Substitutions in an antibody Fv against a nitrite reductase small subunit

The target is the bacterial nitrite reductase (NAD(P)H) small subunit.

Target sequence: MSWTPVCAYAAIPPERGVCALVGDRQVALFRTYEGHVHALDNLDPFSGAYVLSRGIVGTRKGEPTVASPLHKQVFSLVSGTCLDEEAVQVPVYAVRVAGGRVEVSV

Starting Fv, numbered sequentially along each chain: VH: QVQLQQSGPRLVRPSQTLSLTCAISGDSSSTSVRMWSWIRQSPSRGLEWLGRTFPNDPGFNYYAVSVKSRITVNPDTSRNQFTLQLNSVTPEDTALYYCARTEIINPSGKGFQYWGQGTLVTVSS VL: QSALTQPASVSGSPGQSITISCTGTSSDIGRYNYVSWYQQHPDKAPKVLLYDISKRASGVSSRFSGSKSGNTASLTISGLQAEDQADYHCSSHSSDRSVVFGGGTKLTVL

Folding the sequences together gives this model.
Amino acid sequence: MSWTPVCAYAAIPPERGVCALVGDRQVALFRTYEGHVHALDNLDPFSGAYVLSRGIVGTRKGEPTVASPLHKQVFSLVSGTCLDEEAVQVPVYAVRVAGGRVEVSV
Amino acid sequence: QVQLQQSGPRLVRPSQTLSLTCAISGDSSSTSVRMWSWIRQSPSRGLEWLGRTFPNDPGFNYYAVSVKSRITVNPDTSRNQFTLQLNSVTPEDTALYYCARTEIINPSGKGFQYWGQGTLVTVSS
Amino acid sequence: QSALTQPASVSGSPGQSITISCTGTSSDIGRYNYVSWYQQHPDKAPKVLLYDISKRASGVSSRFSGSKSGNTASLTISGLQAEDQADYHCSSHSSDRSVVFGGGTKLTVL
């Protein structure tokens, strides 16, 4: 497993997402107010647009989530599963914070 | 072993600033996010969370509404310690003050895993 | 309104099971799974027992279990022992970005 440094932890505002290019993949990175960082593929499977990093971070049924800015479908930041249509899932990437930097493994 | 050691005065006069320091030892380099918090305890209010800092993002602190206008929590990562400053204290601020540390490992927060020994602070004239 | 409600005291005999409730609102316990329980013996700092509703901290006996239903979290201690006599506190994250605690429960082992 190889880890790619992406950004400073502080560069991700709480309750917001940023987008990073890791190899050929667009990775949406989210930081929750609790301090967790999550990484999903940036592709919204319902619209075909790379927009999940611009979504609204929230909580549903105890799980951290992001709602797509285009179609409002809600995805778990933990599993990538769409909570509105359980057959739909976005890729989840491993993420850690080392030395104050966010690292992703794709 | 992570250990938290508190220091600071035990008696503070009304209207002055309460200032406490928490030094953390045994903390190794980590691949996780850390939160450093202050919590106080009194017979009338029980445990009361006051605020927290993220050492990796010290500009982004969160404070309890009840003390938000009077509190500052400052990390000092070079010394692996953090301070509490509580301004304009009154006798209602008399309490046992604890520092605490949380290690955040996605997706779990693990609660307040490590606590200091506690400092009883009395506010009176 | 952020305080969580716990019973002031509970009691039990050795070997019995007891349950301590922690009731909040849809803005804290009802919203988040970041619910923790702490044990505090006299003159000691609190010690985390459970986090994430039901996960035991390292070294904590399987006699301690937790659950949540709606806005109420519960700590259950089975096989009650004398050393379980202590104060117990619950906590939850809240939608205003704070952490809230219950008022505490004194457990007496008879």

All structures and binding effects described here come from computation rather than measurement.

Problem: What does VH I104->H + VL N33->S + VL Y34->H, in CDR-H3 and CDR-L1, do to the starting design?

Solution: It is computed to be strongly unfavorable, so the start remains the current lead. There, VH I104 rests against target G35 and H36, VL N33 meets target G62, and VL Y34 lies against target E34 while hydrogen-bonding to H36. Histidine may replace neither the aliphatic surface nor the long phenol well, but the variant cannot be placed reliably enough to tell.

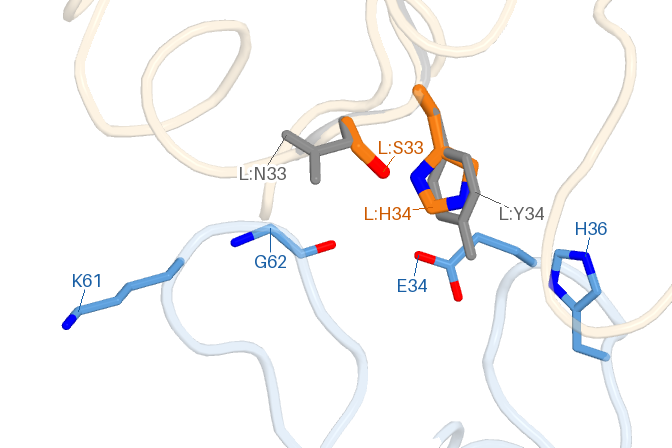
VL Y34->H + VL N33->S are overlaid on the earlier pose near target E34, H36 and G62, with old side chains gray, new ones orange and target residues blue. These views use one predicted model apiece and draw its polar contacts as dashes; the discussion ignores those that don't recur across predictions.

Problem: How does VH V33->L + VH F60->E + VH P107->N, one substitution in each VH CDR, fare?

Solution: The modelled interaction gets weaker. The original residues make nonpolar contacts: VH V33 with target Y9 and V97, VH F60 with target P14, and VH P107 with target V78. Added bulk or polarity could disturb these, though the variant's pose is uncertain.

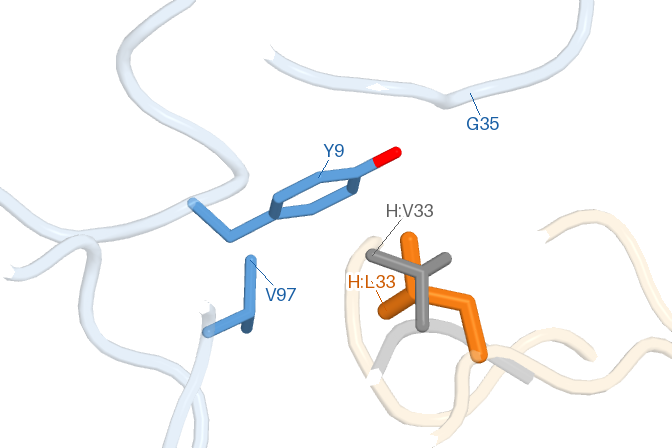
VH V33->L is shown beside target Y9, G35 and V97.

Problem: What about VH P107->N + VL Y34->N?

Solution: The pair is predicted to be highly deleterious, and no dependable pose emerges. Asparagine is probably too short to stand in for VL Y34 at target E34 and H36, although losing the proline beside target V78 may also contribute.

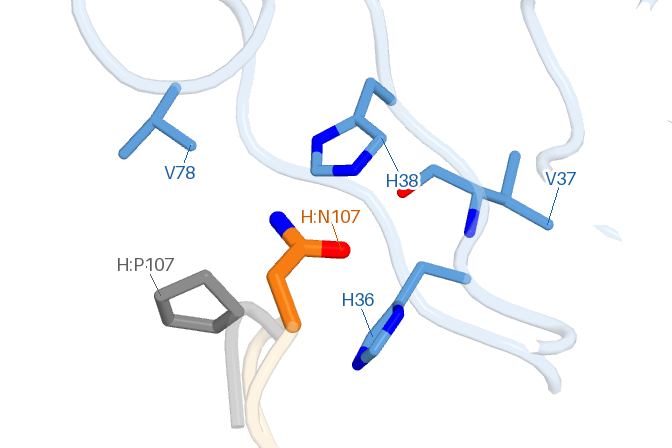
VH P107->N is overlaid on the earlier pose near target H36, H38 and V78.

Problem: VH N56->Q lengthens a CDR-H2 side chain by one methylene. Does that matter?

Solution: The modelled interaction gets much stronger, and this variant becomes the current lead. The asparagine only grazes target Y9, A10 and G100, whereas glutamine settles against Y9. Extra reach with the same amide chemistry plausibly explains the gain, which comes even though VL Y32 loses its packing against target T59.

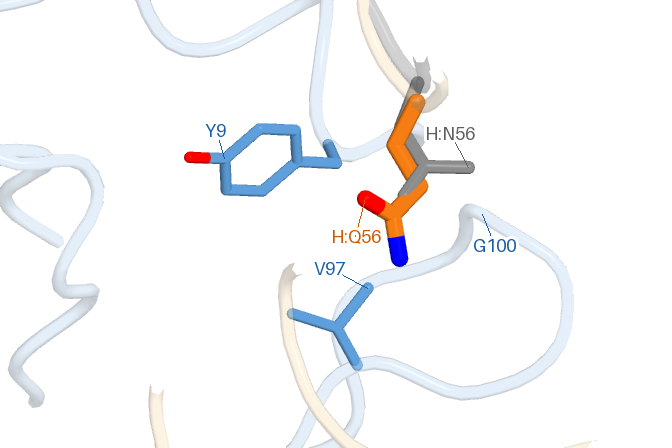
VH N56->Q appears with target Y9, V97 and G100.

Problem: With VH Q56 in place, what follows from VH T31->D + VH I104->K + VL N33->S?

Solution: This is computed to be very unfavorable. In the current lead, VH T31 of CDR-H1 touches target R96, and VL N33 hydrogen-bonds to the backbone of target G62. Aspartate might seem suited to the arginine, but lysine brings a charge to where VH I104 covers target G35 and H36. Without a trustworthy pose, the cause stays open.

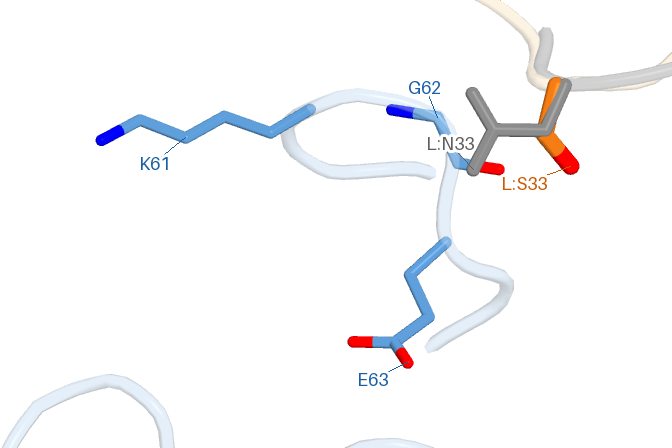
VL N33->S is overlaid on the earlier pose beside target K61, G62 and E63.

Problem: How does VH R52->E + VH S108->T + VL S94->N, spanning CDR-H2, CDR-H3 and CDR-L3, compare?

Solution: Predicted binding is much weaker. The backbone hydrogen bond from VL S94 to target Y33 disappears, and the unchanged VH N106 loses its hold on target H36. VH E52 lacks even the arginine's faint contact with target Y33 and E34, perhaps because E34 repels it. VH position 108 only brushes target H36 with either side chain.

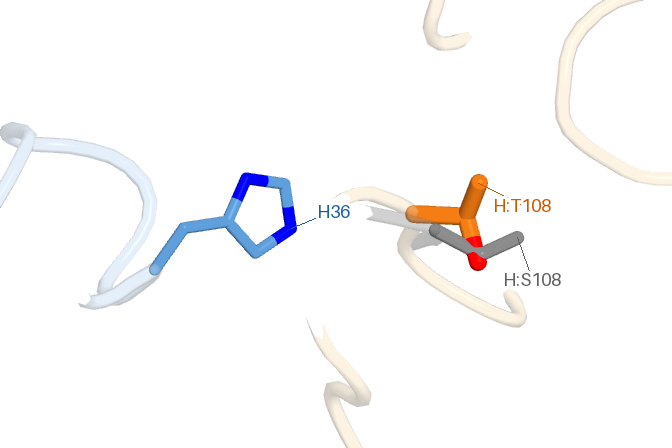
VH S108->T is drawn next to target H36.

Problem: What is the effect of VH S32->T + VH N106->L + VH S108->D, in CDR-H1 and CDR-H3?

Solution: It is predicted to be strongly deleterious. VH T32 keeps the backbone hydrogen bond with target V97, and VH D108 stays peripheral. VH L106 fits against target H36 and V37 but cannot make the asparagine's hydrogen bonds to them, a likely cost. Nearby, VH P107 trades its contact with target V78 for a backbone hydrogen bond to H36, and VH T31 leaves target R96.

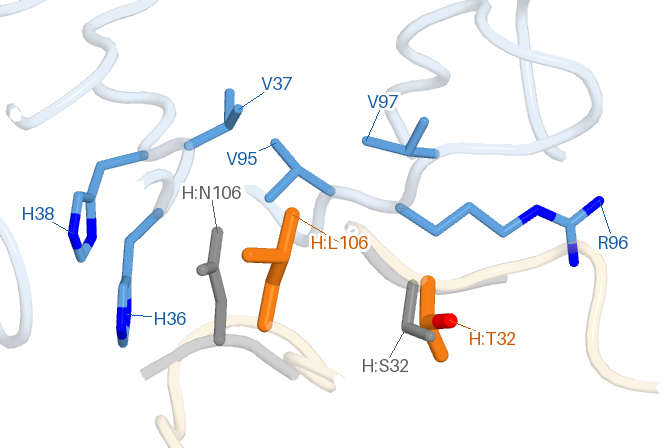
VH N106->L + VH S32->T are shown with target H36, V37, R96 and V97.

Problem: Does VL S98->F, which adds an aromatic ring to CDR-L3, help or hurt?

Solution: The substitution is computed to be unfavorable. Serine has no lasting target contact, and phenylalanine merely skims target Y33. The contacts do not explain the loss, though the ring may crowd its own loop.

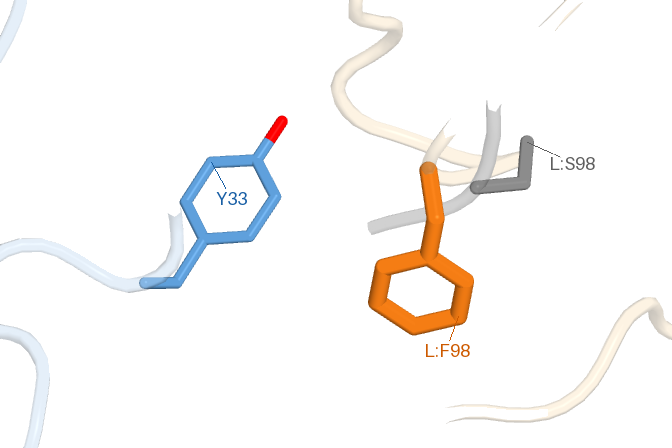
VL S98->F appears beside target Y33.

Problem: What happens with VH Q56->W + VH D57->Y + VL Y32->Q, in CDR-H2 and CDR-L1?

Solution: The modelled interaction gets far weaker, with no reliable pose. In the current lead, VH D57 nestles against target Y9 and A10 and forms a salt bridge with R31, which tyrosine cannot reproduce. Tryptophan may also be too bulky where VH Q56 meets target Y9. VL Y32 has only glancing contacts to lose.

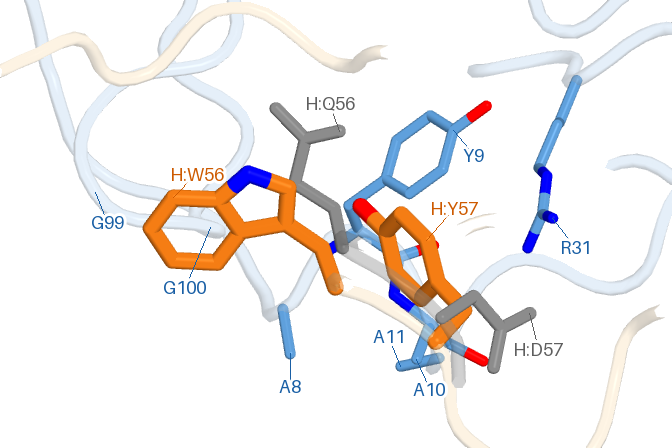
VH D57->Y + VH Q56->W are overlaid on the earlier pose near target Y9, A10 and R31.

Problem: Where does VH S108->H + VL Y34->N + VL R97->M stand against the current lead?

Solution: It is predicted to be severely deleterious. The substitutions remove the VL tyrosine that engages target E34 and H36, replace the CDR-L3 arginine lying against target Y33, and enlarge a VH residue at the edge of target H36. The pose is unresolved, but another poor result without VL Y34 suggests that this ring matters.

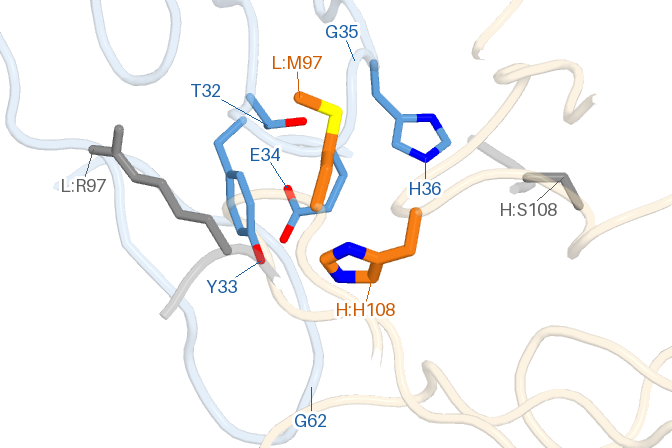
VL R97->M + VH S108->H are overlaid on the earlier pose near target Y33, E34 and H36.

Problem: VH M35->V + VH F60->T puts smaller, branched residues in CDR-H1 and CDR-H2. What results?

Solution: The pair is computed to be favorable and joins VH Q56 in the current lead. VH position 35 scarcely reaches target E34 before or after, and VH T60 gives up the phenylalanine's packing against target P14. The gains lie elsewhere: VL Y32 regains target T59, while VL Y34 and VL H93 form hydrogen bonds to target E34 and Y33, respectively. Smaller side chains may let VL sit better, but neither substitution can be credited alone.

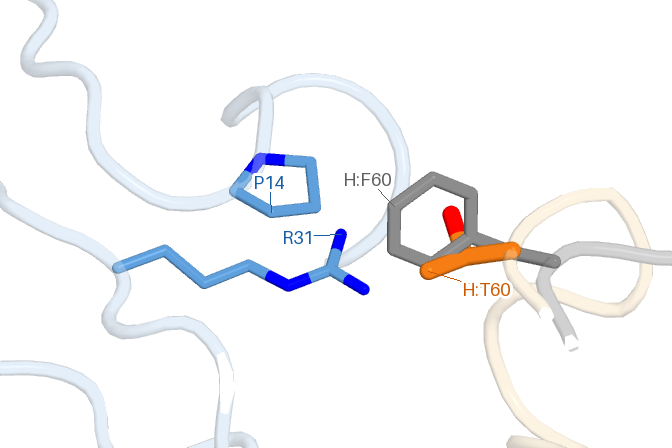
VH F60->T is shown with target P14 and R31.

Problem: How does the design respond to VH T60->V + VH P107->K + VL Y34->D?

Solution: Its modelled interaction gets weaker. VH V60 touches target P14, and VH K107 lies against target H38 while its backbone hydrogen-bonds to H36. However, VL D34 places a negative charge beside target E34, and VH N106 loses its hydrogen bonds to target H36 and V37. Repulsion and lost bonds probably outweigh the new contacts.

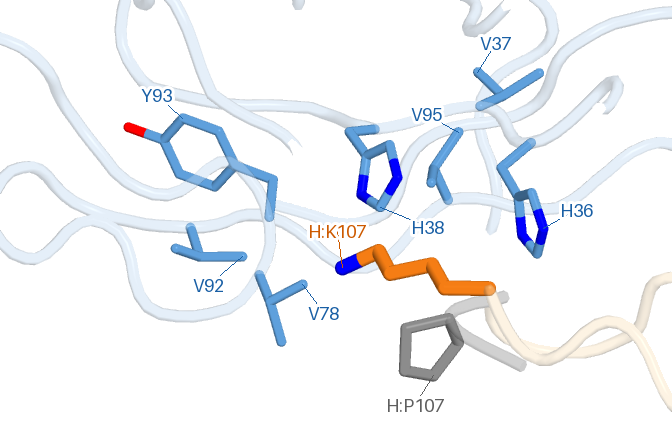
VH P107->K is drawn among target H36, H38 and V78.

Problem: What comes of VH S30->E + VH S32->P + VH G109->N, in CDR-H1 and CDR-H3?

Solution: The set is predicted to be beneficial and is carried forward. Where serine hardly reaches the target, VH E30 forms a salt bridge with target R101. VH P32 loses the backbone hydrogen bond with target V97, but VH T31 gains one with target G99. VH N109 stays marginal, while the VH S108 backbone bonds to target H36. These polar gains seem to outweigh lost packing at target R96, H36 and V78, though each substitution's share is unknown.

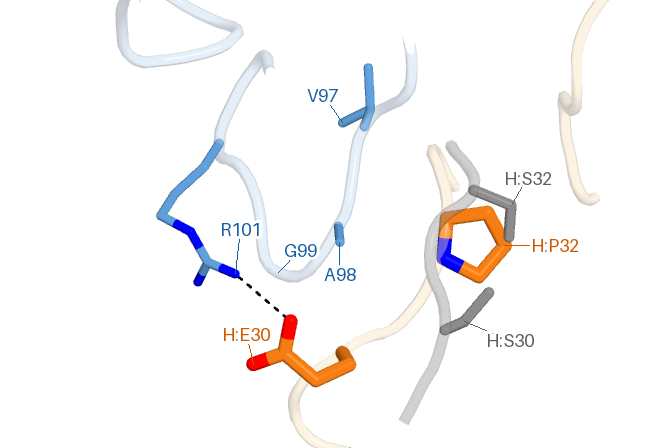
VH S30->E + VH S32->P appear with target V97, G99 and R101.

Problem: What does VL A57->P, in CDR-L2, do?

Solution: It is predicted to be roughly neutral, and the current lead keeps alanine. Neither residue makes a persistent target contact, which fits the lack of change.

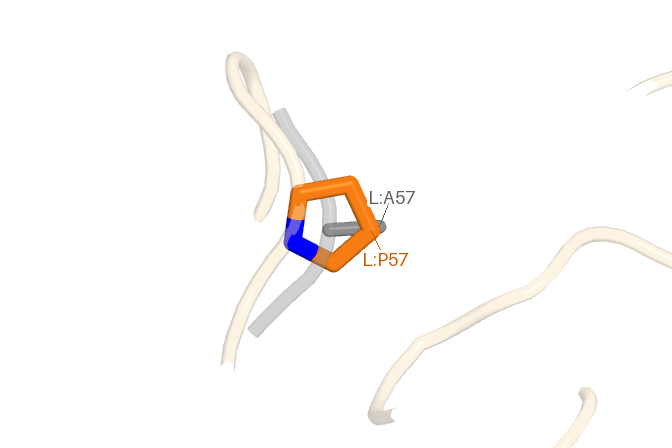
VL A57->P is shown with no target residue near enough to draw.

The best design overall carries VH S30->E + VH S32->P + VH M35->V + VH N56->Q + VH F60->T + VH G109->N. It has a confidently modelled interface and is predicted to bind far better than the start.

Final sequence: VH: QVQLQQSGPRLVRPSQTLSLTCAISGDSSETPVRVWSWIRQSPSRGLEWLGRTFPQDPGTNYYAVSVKSRITVNPDTSRNQFTLQLNSVTPEDTALYYCARTEIINPSNKGFQYWGQGTLVTVSS VL: QSALTQPASVSGSPGQSITISCTGTSSDIGRYNYVSWYQQHPDKAPKVLLYDISKRASGVSSRFSGSKSGNTASLTISGLQAEDQADYHCSSHSSDRSVVFGGGTKLTVL

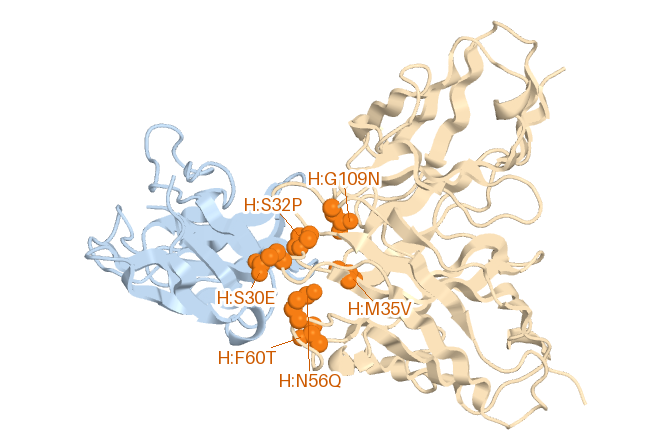
The final complex shows the target in pale blue, the binder in pale orange and the side chains that differ from the start as orange spheres.

The predictions favor a binder that pairs with this target's charges: acidic VH E30 and D57 for target R101 and R31, and basic VL R97 for target E15. Target Y9 is served by nonpolar VH V33 and by the reach of glutamine at VH 56, the only gain traced to a single substitution.

Along target Y33 to V37, they favor nonpolar surface from VH F54 and I104, a hydrogen-bonding amide at VH 106, and polar rings at VL Y34 and H93. Smaller residues at VH 35 and 60 are favored as a pair.

The predictions argue against phenylalanine at VL 98. Less certainly, because the evidence comes from combined substitutions, they also argue against negative charge near target E34, polar or charged replacements for VH I104, large aromatics at VH 56 and 57, and giving up VL Y34 or the hydrogen bonds of VH N106.